Mutations in a minibinder against a putative plant serine/threonine protein kinase

The binder covers a surface near the C-terminal end of the target sequence, made up of a short strand, a short helix and the loops around them. The target is a putative non-specific serine/threonine protein kinase from Pentapetalae, possibly a single domain of it.

Target sequence: MERITWFFMIVYYYCCMASLTMAAQTNISTDQSALLALKSCITHDPQNKILSNWSTTTQVCNWAGVTCGAGHHRVTDLNISNFGLVGTIAPELGNLSFLVNMDFTNNNFHGSLPQELSRLRQLKFICFRLNRLMGIIPSWLGSLSKLQTINLRGNKFSGSIPTAMCNLSVLQVINLGYNQLSGTLRT

Starting binder: MDDDDDNGIIFNGDDFELKRKNGVVIKNKEEAEKYIKEYEKKEDDDDDDKHFYQQLQFLKLRLKK

Backbone model:
């Protein structure tokens, strides 16, 4: 009369647990591959923070600058600020689907922001302050609707400010100073 | 080249704050537009205020409604 209800609850619970276990396992190896791709884009690491520390013999969540979420063990924070790194921004960072905070402050990263970062739908904090990044400020930043902080100060960004960024309704801080931006806007 | 004023533009709902490195604080649309107009007249000056102008341009876009 009542055992059917208990059966469905038990089956549902184990199906949910199995799905969470498989997702966590697959997702952490995806995060590892994305971070190793960034490591491969680094040409100089004067403080030896990444090239010697980011190794497949250690856990991703214990890597310098890497913080994982407590429940799901996916990378939520990437803070490699003040390492003096020289390199480019790896497009594979767009696969860090749980990333909330990205802080690359005060390095020597060059090149442009890759379009693949538009996949980072959870991103709240993006900081590339004091680097050598160039190109236009990409309009896809305006599609990252959770962004609260954007700091691109002190780079070589050129062109106009995209109008899409005015749609960031929860934005709390923006700094685009000390770049090579024009005085006109881009739609 | 570093950081007398690292805050950029701070938003709080419909309000905003933009600090200049000389300590001037801009909190209203009329003042922001005044500085934009003054900078546009000085386009052959040195670039001491260029970073401030870039932030004003974003603010002008945000305030346009």
């Amino acid at each position: 009369m009542e055992r059917i209800t208990w059966f469905f609850m038990i089956v549902y619970y184990y199906c949910c647990m199995a799905s969470l276990t498989m997702a966590a396992q697959t997702n952490i190896s995806t995060d590892q591959s994305a971070l190793l791709a960034l490591k491969s884009c680094i040409t100089h690491d004067p403080q030896n923070k990444i090239l010697s520390n980011w190794s497949t013999t250690t856990q991703v969540c214990n890597w310098a600058g890497v913080t994982c979420g407590a429940g799901h063990h996916r990378v939520t924070d990437l803070n490699i600020s003040n390492f003096g790194l020289v390199g480019t921004i790896a497009p594979e960072l767009g696969n860090l689907s749980f990333l909330v905070n990205m802080d690359f402050t005060n390095n020597n990263f060059h090149g442009s922001l890759p379009q693949e970062l538009s996949r980072l739908r959870q991103l709240k904090f993006i900081c590339f302050r004091l680097n050598r990044l160039m190109g236009i400020i990409p309009s896809w930043l305006g599609s990252l609707s959770k962004l609260q902080t954007i700091n691109l100060r002190g780079n070589k960004f050129s062109g106009s400010i995209p109008t899409a960024m005015c749609n960031l309704s929860v934005l709390q801080v923006i700094n685009l100073g000390y770049n090579q931006l024009s005085g006109t806007l881009r739609t | 080249m570093d950081d007398d004023d690292d805050n950029g533009i701070i938003f709080n709902g419909d309000d905003f704050e933009l600090k200049r490195k000389n300590g001037v604080v801009i909190k209203n649309k009329e003042e922001a537009e005044k500085y934009i107009k003054e900078y546009e007249k000085k386009e052959d000056d040195d670039d001491d205020d260029k970073h401030f102008y870039q932030q004003l341009q974003f603010l002008k876009l945000r305030l346009k409604k």

All structures and effects on binding described here come from computation, not experiment. Residues numbered up to 65 belong to the binder, and those above 100 to the target. Each candidate is made from, and compared with, the best design so far, called the working design.

The first candidate is F11Y/K50L. In the binder's first strand, F11 pairs its backbone with Q172 and packs against Q172 and I174; helical K50 has no stable contact. With these mutations, the predicted verdict is severe impairment. No reliable bound arrangement emerges. The added hydroxyl may suit this site poorly, though K50L could also contribute.

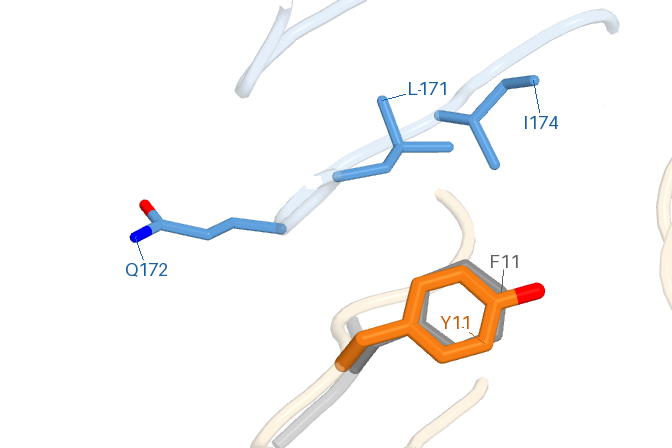
F11Y near L171, Q172 and I174, with the old side chain gray, the new one orange and target residues blue. The close-ups each come from a single predicted structure, whose polar contacts are dashed; the text follows the consensus of the predictions, so the two can differ.

G8Q/I10T changes the same strand, where G8 grazes I174 and N175, and I10 grazes Q172 and V173. This candidate is predicted to come out ahead, and becomes the working design. Q8 lies against V173 and N175, while T10 remains peripheral and D6 gains hydrogen bonds to R153 and Y178. Glutamine probably covers surface that glycine leaves bare.

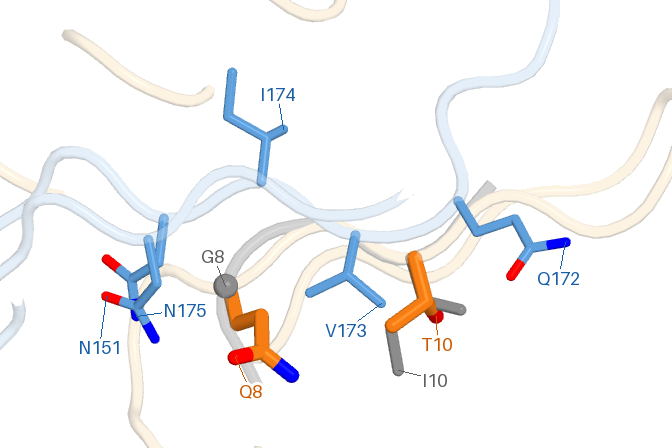
G8Q/I10T beside Q172, V173, I174 and N175.

In I9P/K21Q/Q57R, the original I9 pairs with and packs against I174, K21 brushes Y178, and helical Q57 rests on L185. When these mutations are applied, modelled binding weakens sharply. No dependable complex forms. Proline lacks the amide hydrogen used in strand pairing, making it a likely culprit.

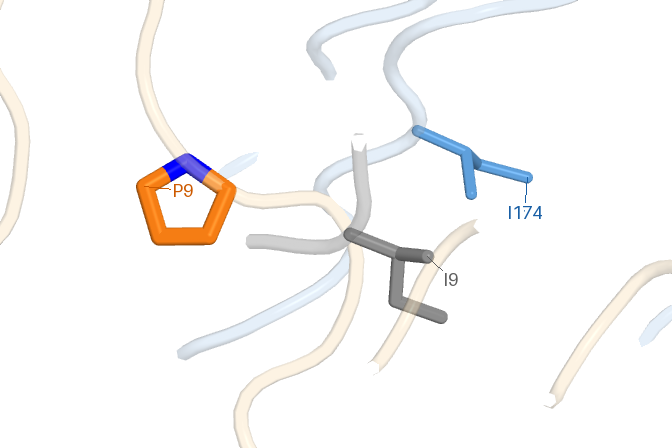
I9P beside I174.

I9V/F11Y/R62N alters both strand residues that pair with I174 and Q172, along with R62, which hydrogen-bonds to the L168 backbone. Think of it as a major predicted downgrade. The binder's placement becomes uncertain. The recurrence of F11Y casts suspicion on tyrosine without isolating it.

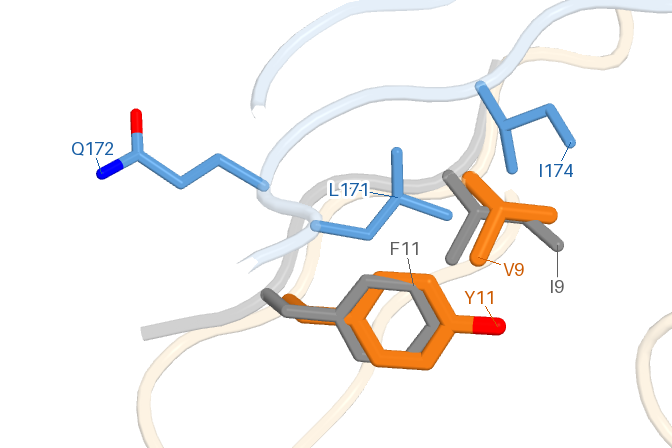
F11Y and I9V with L171, Q172 and I174.

N7L/Q57L replaces N7, which skims I174, N175, G177 and Y178, and Q57, which rests on L185. The computed verdict is improvement, and both mutations are carried forward. L7 packs against Y178, whereas L57 only brushes G183 and L185. Both leucines bring nonpolar surface to hydrophobic neighbors, a plausible source of the gain.

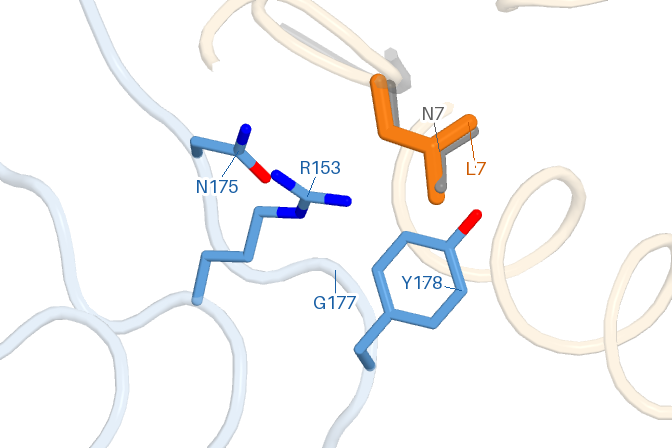
N7L near N175, G177 and Y178.

T10K/F11N changes T10, lightly touching Q172 and V173, and F11, now packed against L171 and Q172. It is expected to fall behind the working design. The binder shifts, neither new residue holds a contact, and D6 and L7 lose interactions with Y178. Small, polar asparagine probably cannot replace the ring as an anchor.

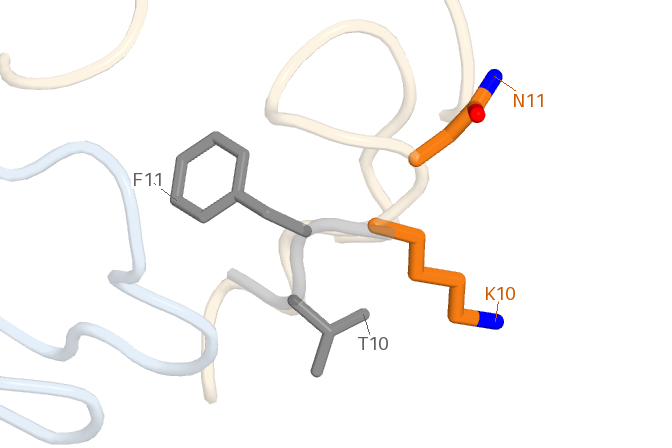
F11N/T10K, with the old binder laid onto the new pose and no target residue close enough to draw.

D2E/D4E/L61F involves D2, at the fringe of R129; D4, salt-bridged to R129; and helical L61, seated on T163, C166 and L185. With these applied, predicted binding stays about the same. E2 has no stable contact, but E4 keeps the salt bridge and F61 keeps leucine's partners. The patch apparently accepts a larger hydrophobic group. The working design is unchanged.

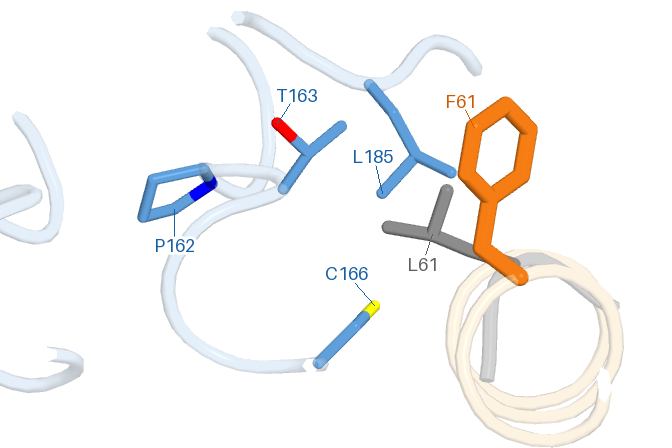
L61F among P162, T163, C166 and L185.

I9V/H51L/L61I changes residues resting on I174 (I9), on Y178 (H51), and on T163, C166 and L185 (L61). The model treats it as a downgrade. V9 retains its contacts and L51 moves to L176 and L181, but I61 misses T163, and D6 and L7 lose interactions with Y178. Isoleucine's branch near the backbone may limit its reach.

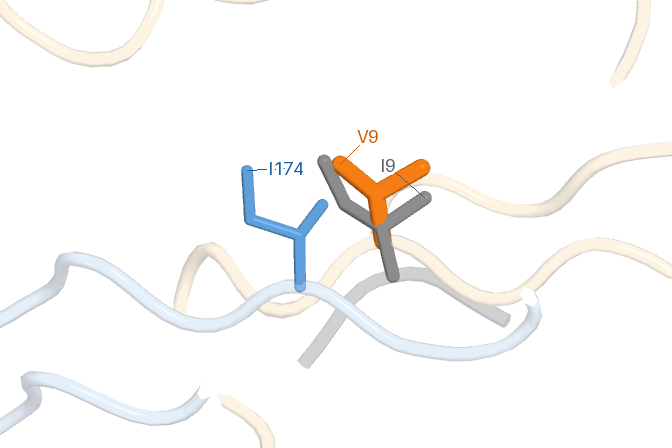
I9V against I174.

I9S/F11L/K65Y replaces the strand residues paired with I174 and Q172, plus terminal K65, which packs on C166 and hydrogen-bonds to N167. The predicted verdict is heavy impairment. Backbone pairing survives and L11 keeps phenylalanine's partners, but S9 no longer packs against I174 and Y65 has no stable contact. Pairing alone seems insufficient without side-chain packing.

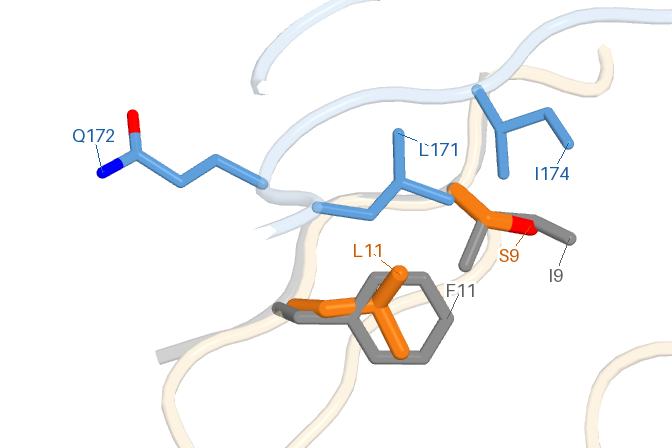
F11L and I9S with L171, Q172 and I174.

In L7Y/F11H/Y53W, the outgoing residues touch Y178, the L171/Q172 pair and, faintly, T184, respectively. This candidate should finish far behind in predicted binding. Y7 lies on G177 and Y178, H11 keeps Q172 but loses L171, and W53 makes no lasting contact. Histidine may be too polar to cover L171.

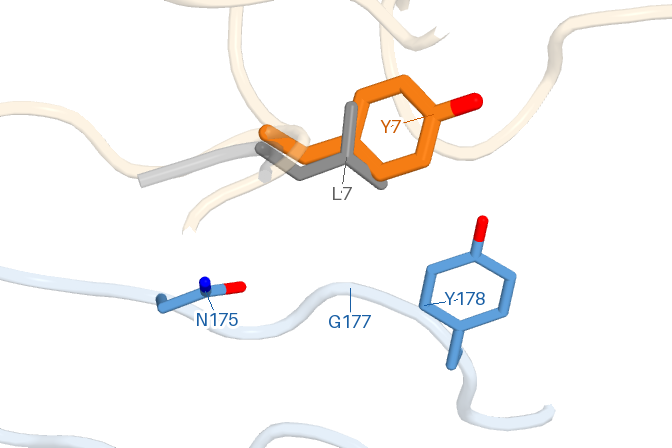
L7Y near N175, G177 and Y178.

Q8E/F58A/L61P alters Q8, against V173 and N175; F58, against I161, M165 and I174; and L61, against T163, C166 and L185. When it is applied, modelled binding deteriorates greatly. No trustworthy complex results. Alanine removes a large hydrophobic group and proline tends to disrupt helices, so either could be responsible.

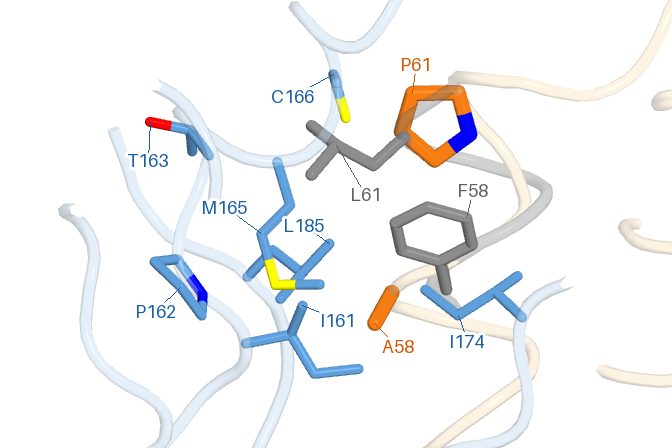
F58A and L61P near I161, T163, M165, C166, I174 and L185, with the variant laid onto the earlier design's pose.

M1L/Q54G replaces M1, which lies on L130, and Q54, which lies on L181. Consider it a predicted downgrade. L1 has no stable contact and G54 only skims I161 and L181. Glycine probably leaves a gap and loosens the helix.

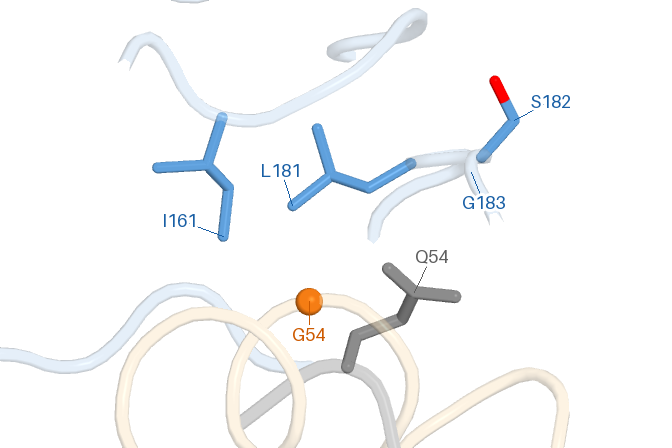
Q54G near I161, L181, S182 and G183.

D47N/H51T/L61M changes three helix residues: D47, without a stable contact; H51, on Y178; and L61, on T163, C166 and L185. The computed verdict is improvement, making this the working design. M61 keeps all of leucine's partners, N47 and T51 sit lightly near L181, and D48 and K50 now meet Y178 and S182. The helix may settle more favorably, but no single mutation can be credited.

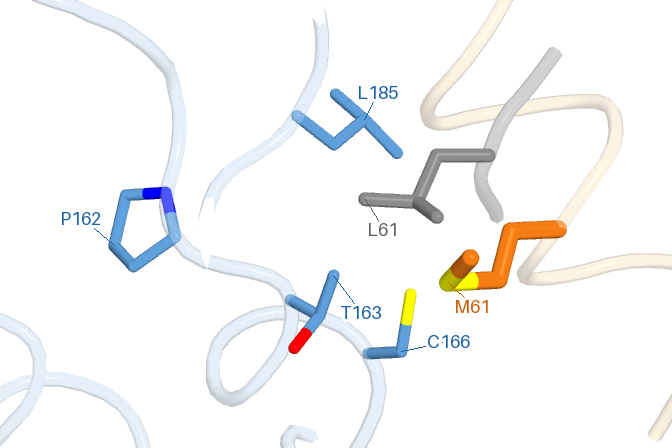
L61M among P162, T163, C166 and L185.

D6S/G23Q pairs a change at D6, which hydrogen-bonds to R153, N175 and Y178, with one at G23, which has no stable contact. It is predicted to come out far behind. S6 retains only a backbone bond to R153, Q23 stays clear, and D4 trades its R129 salt bridge for R153. Aspartate likely helps organize this loop.

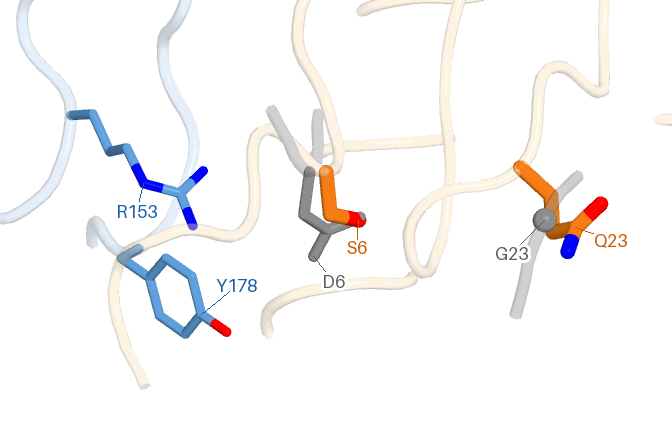
D6S/G23Q, with R153 and Y178 drawn.

D4E/D5K changes D4, bound to R129 and N175, and D5, which has no regular partner. With this pair applied, predicted binding is essentially unchanged. E4 preserves the salt bridge and K5 merely brushes R153 and N175, suggesting that charge at position 5 matters little. Neither mutation is kept.

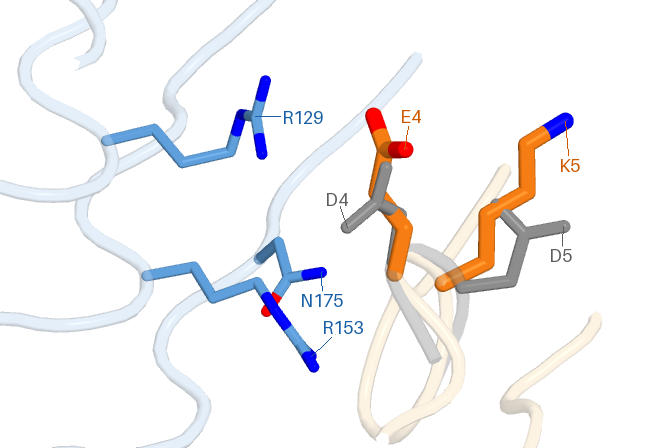
D4E/D5K near R129, R153 and N175.

D4E/Q55M combines the same loop mutation with a change at Q55, which grazes I161 and L176. Think of it as neutral for predicted binding. E4 again bridges to R129 and M55 packs on L176; the contacts do not explain why this added packing brings no gain. The working design stands.

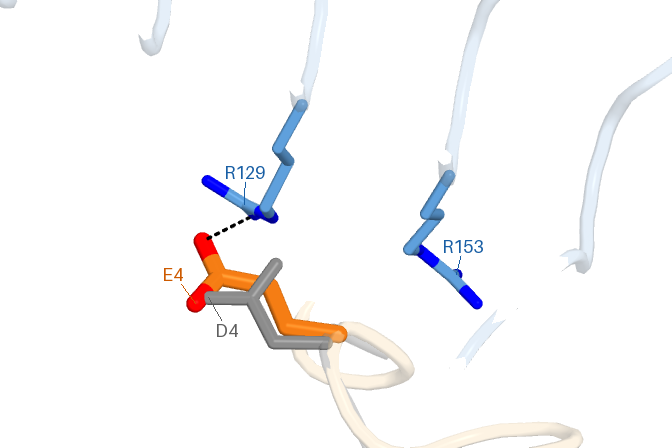
D4E beside R129 and R153.

Y53H/L57K replaces Y53, lightly touching G183 and T184, and L57, now packed against T184 and L185. The modelled verdict is severe impairment. H53 has no stable contact, K57 only skims the surface, and Q54 loses its hydrogen bond to G159. A charge beside L185 is probably unfavorable, consistent with the earlier Q57R candidate.

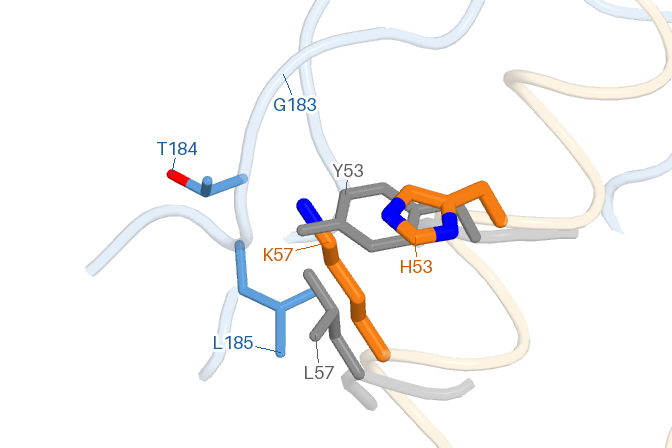
L57K and Y53H near G183, T184 and L185.

I9V/M61I changes I9, against I174, and M61, against T163, C166 and L185. It should trail the working design in predicted binding. V9 keeps its contacts, while I61 again misses T163 and D6 loses its hydrogen bond to Y178. Reduced reach at position 61 is a plausible cause, but I61 never appears without V9.

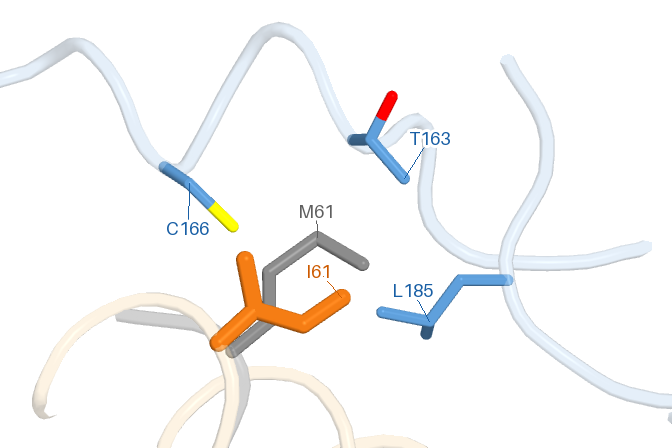
M61I beside T163, C166 and L185.

The best design overall carries N7L/G8Q/I10T/D47N/H51T/Q57L/L61M. It is predicted to bind far better than the starting binder, with a confidently modelled interface.

Final binder: MDDDDDLQITFNGDDFELKRKNGVVIKNKEEAEKYIKEYEKKEDDDNDDKTFYQQLLFLKMRLKK

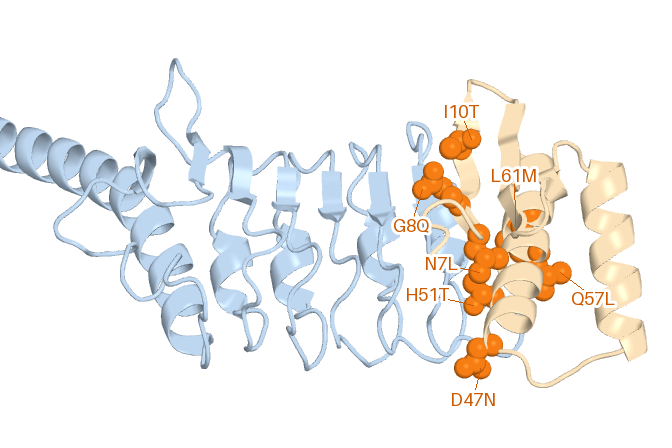
The final complex, with the target pale blue, the binder pale orange and side chains that differ from the start as orange spheres.

The predictions favor a binder strand that pairs with Q172 and I174 through F11 and I9, with glutamine at position 8 covering V173 and N175 and leucine at 7. In the preceding loop, they favor either acidic residue at position 4, facing R129, and aspartate at 6, near R153, N175 and Y178. Along the helix, they favor Q54 bonding to the target backbone, leucine at 57 against L185, phenylalanine at 58 against M165 and C166, and a hydrophobic residue at 61 that reaches T163, such as methionine, leucine or phenylalanine. Since mutations always come in groups, the cautions are inferences: avoid replacing F11, shortening I9 or D6, placing proline in the strand or helix, and using glycine at 54, a positive charge at 57, alanine at 58 or isoleucine at 61.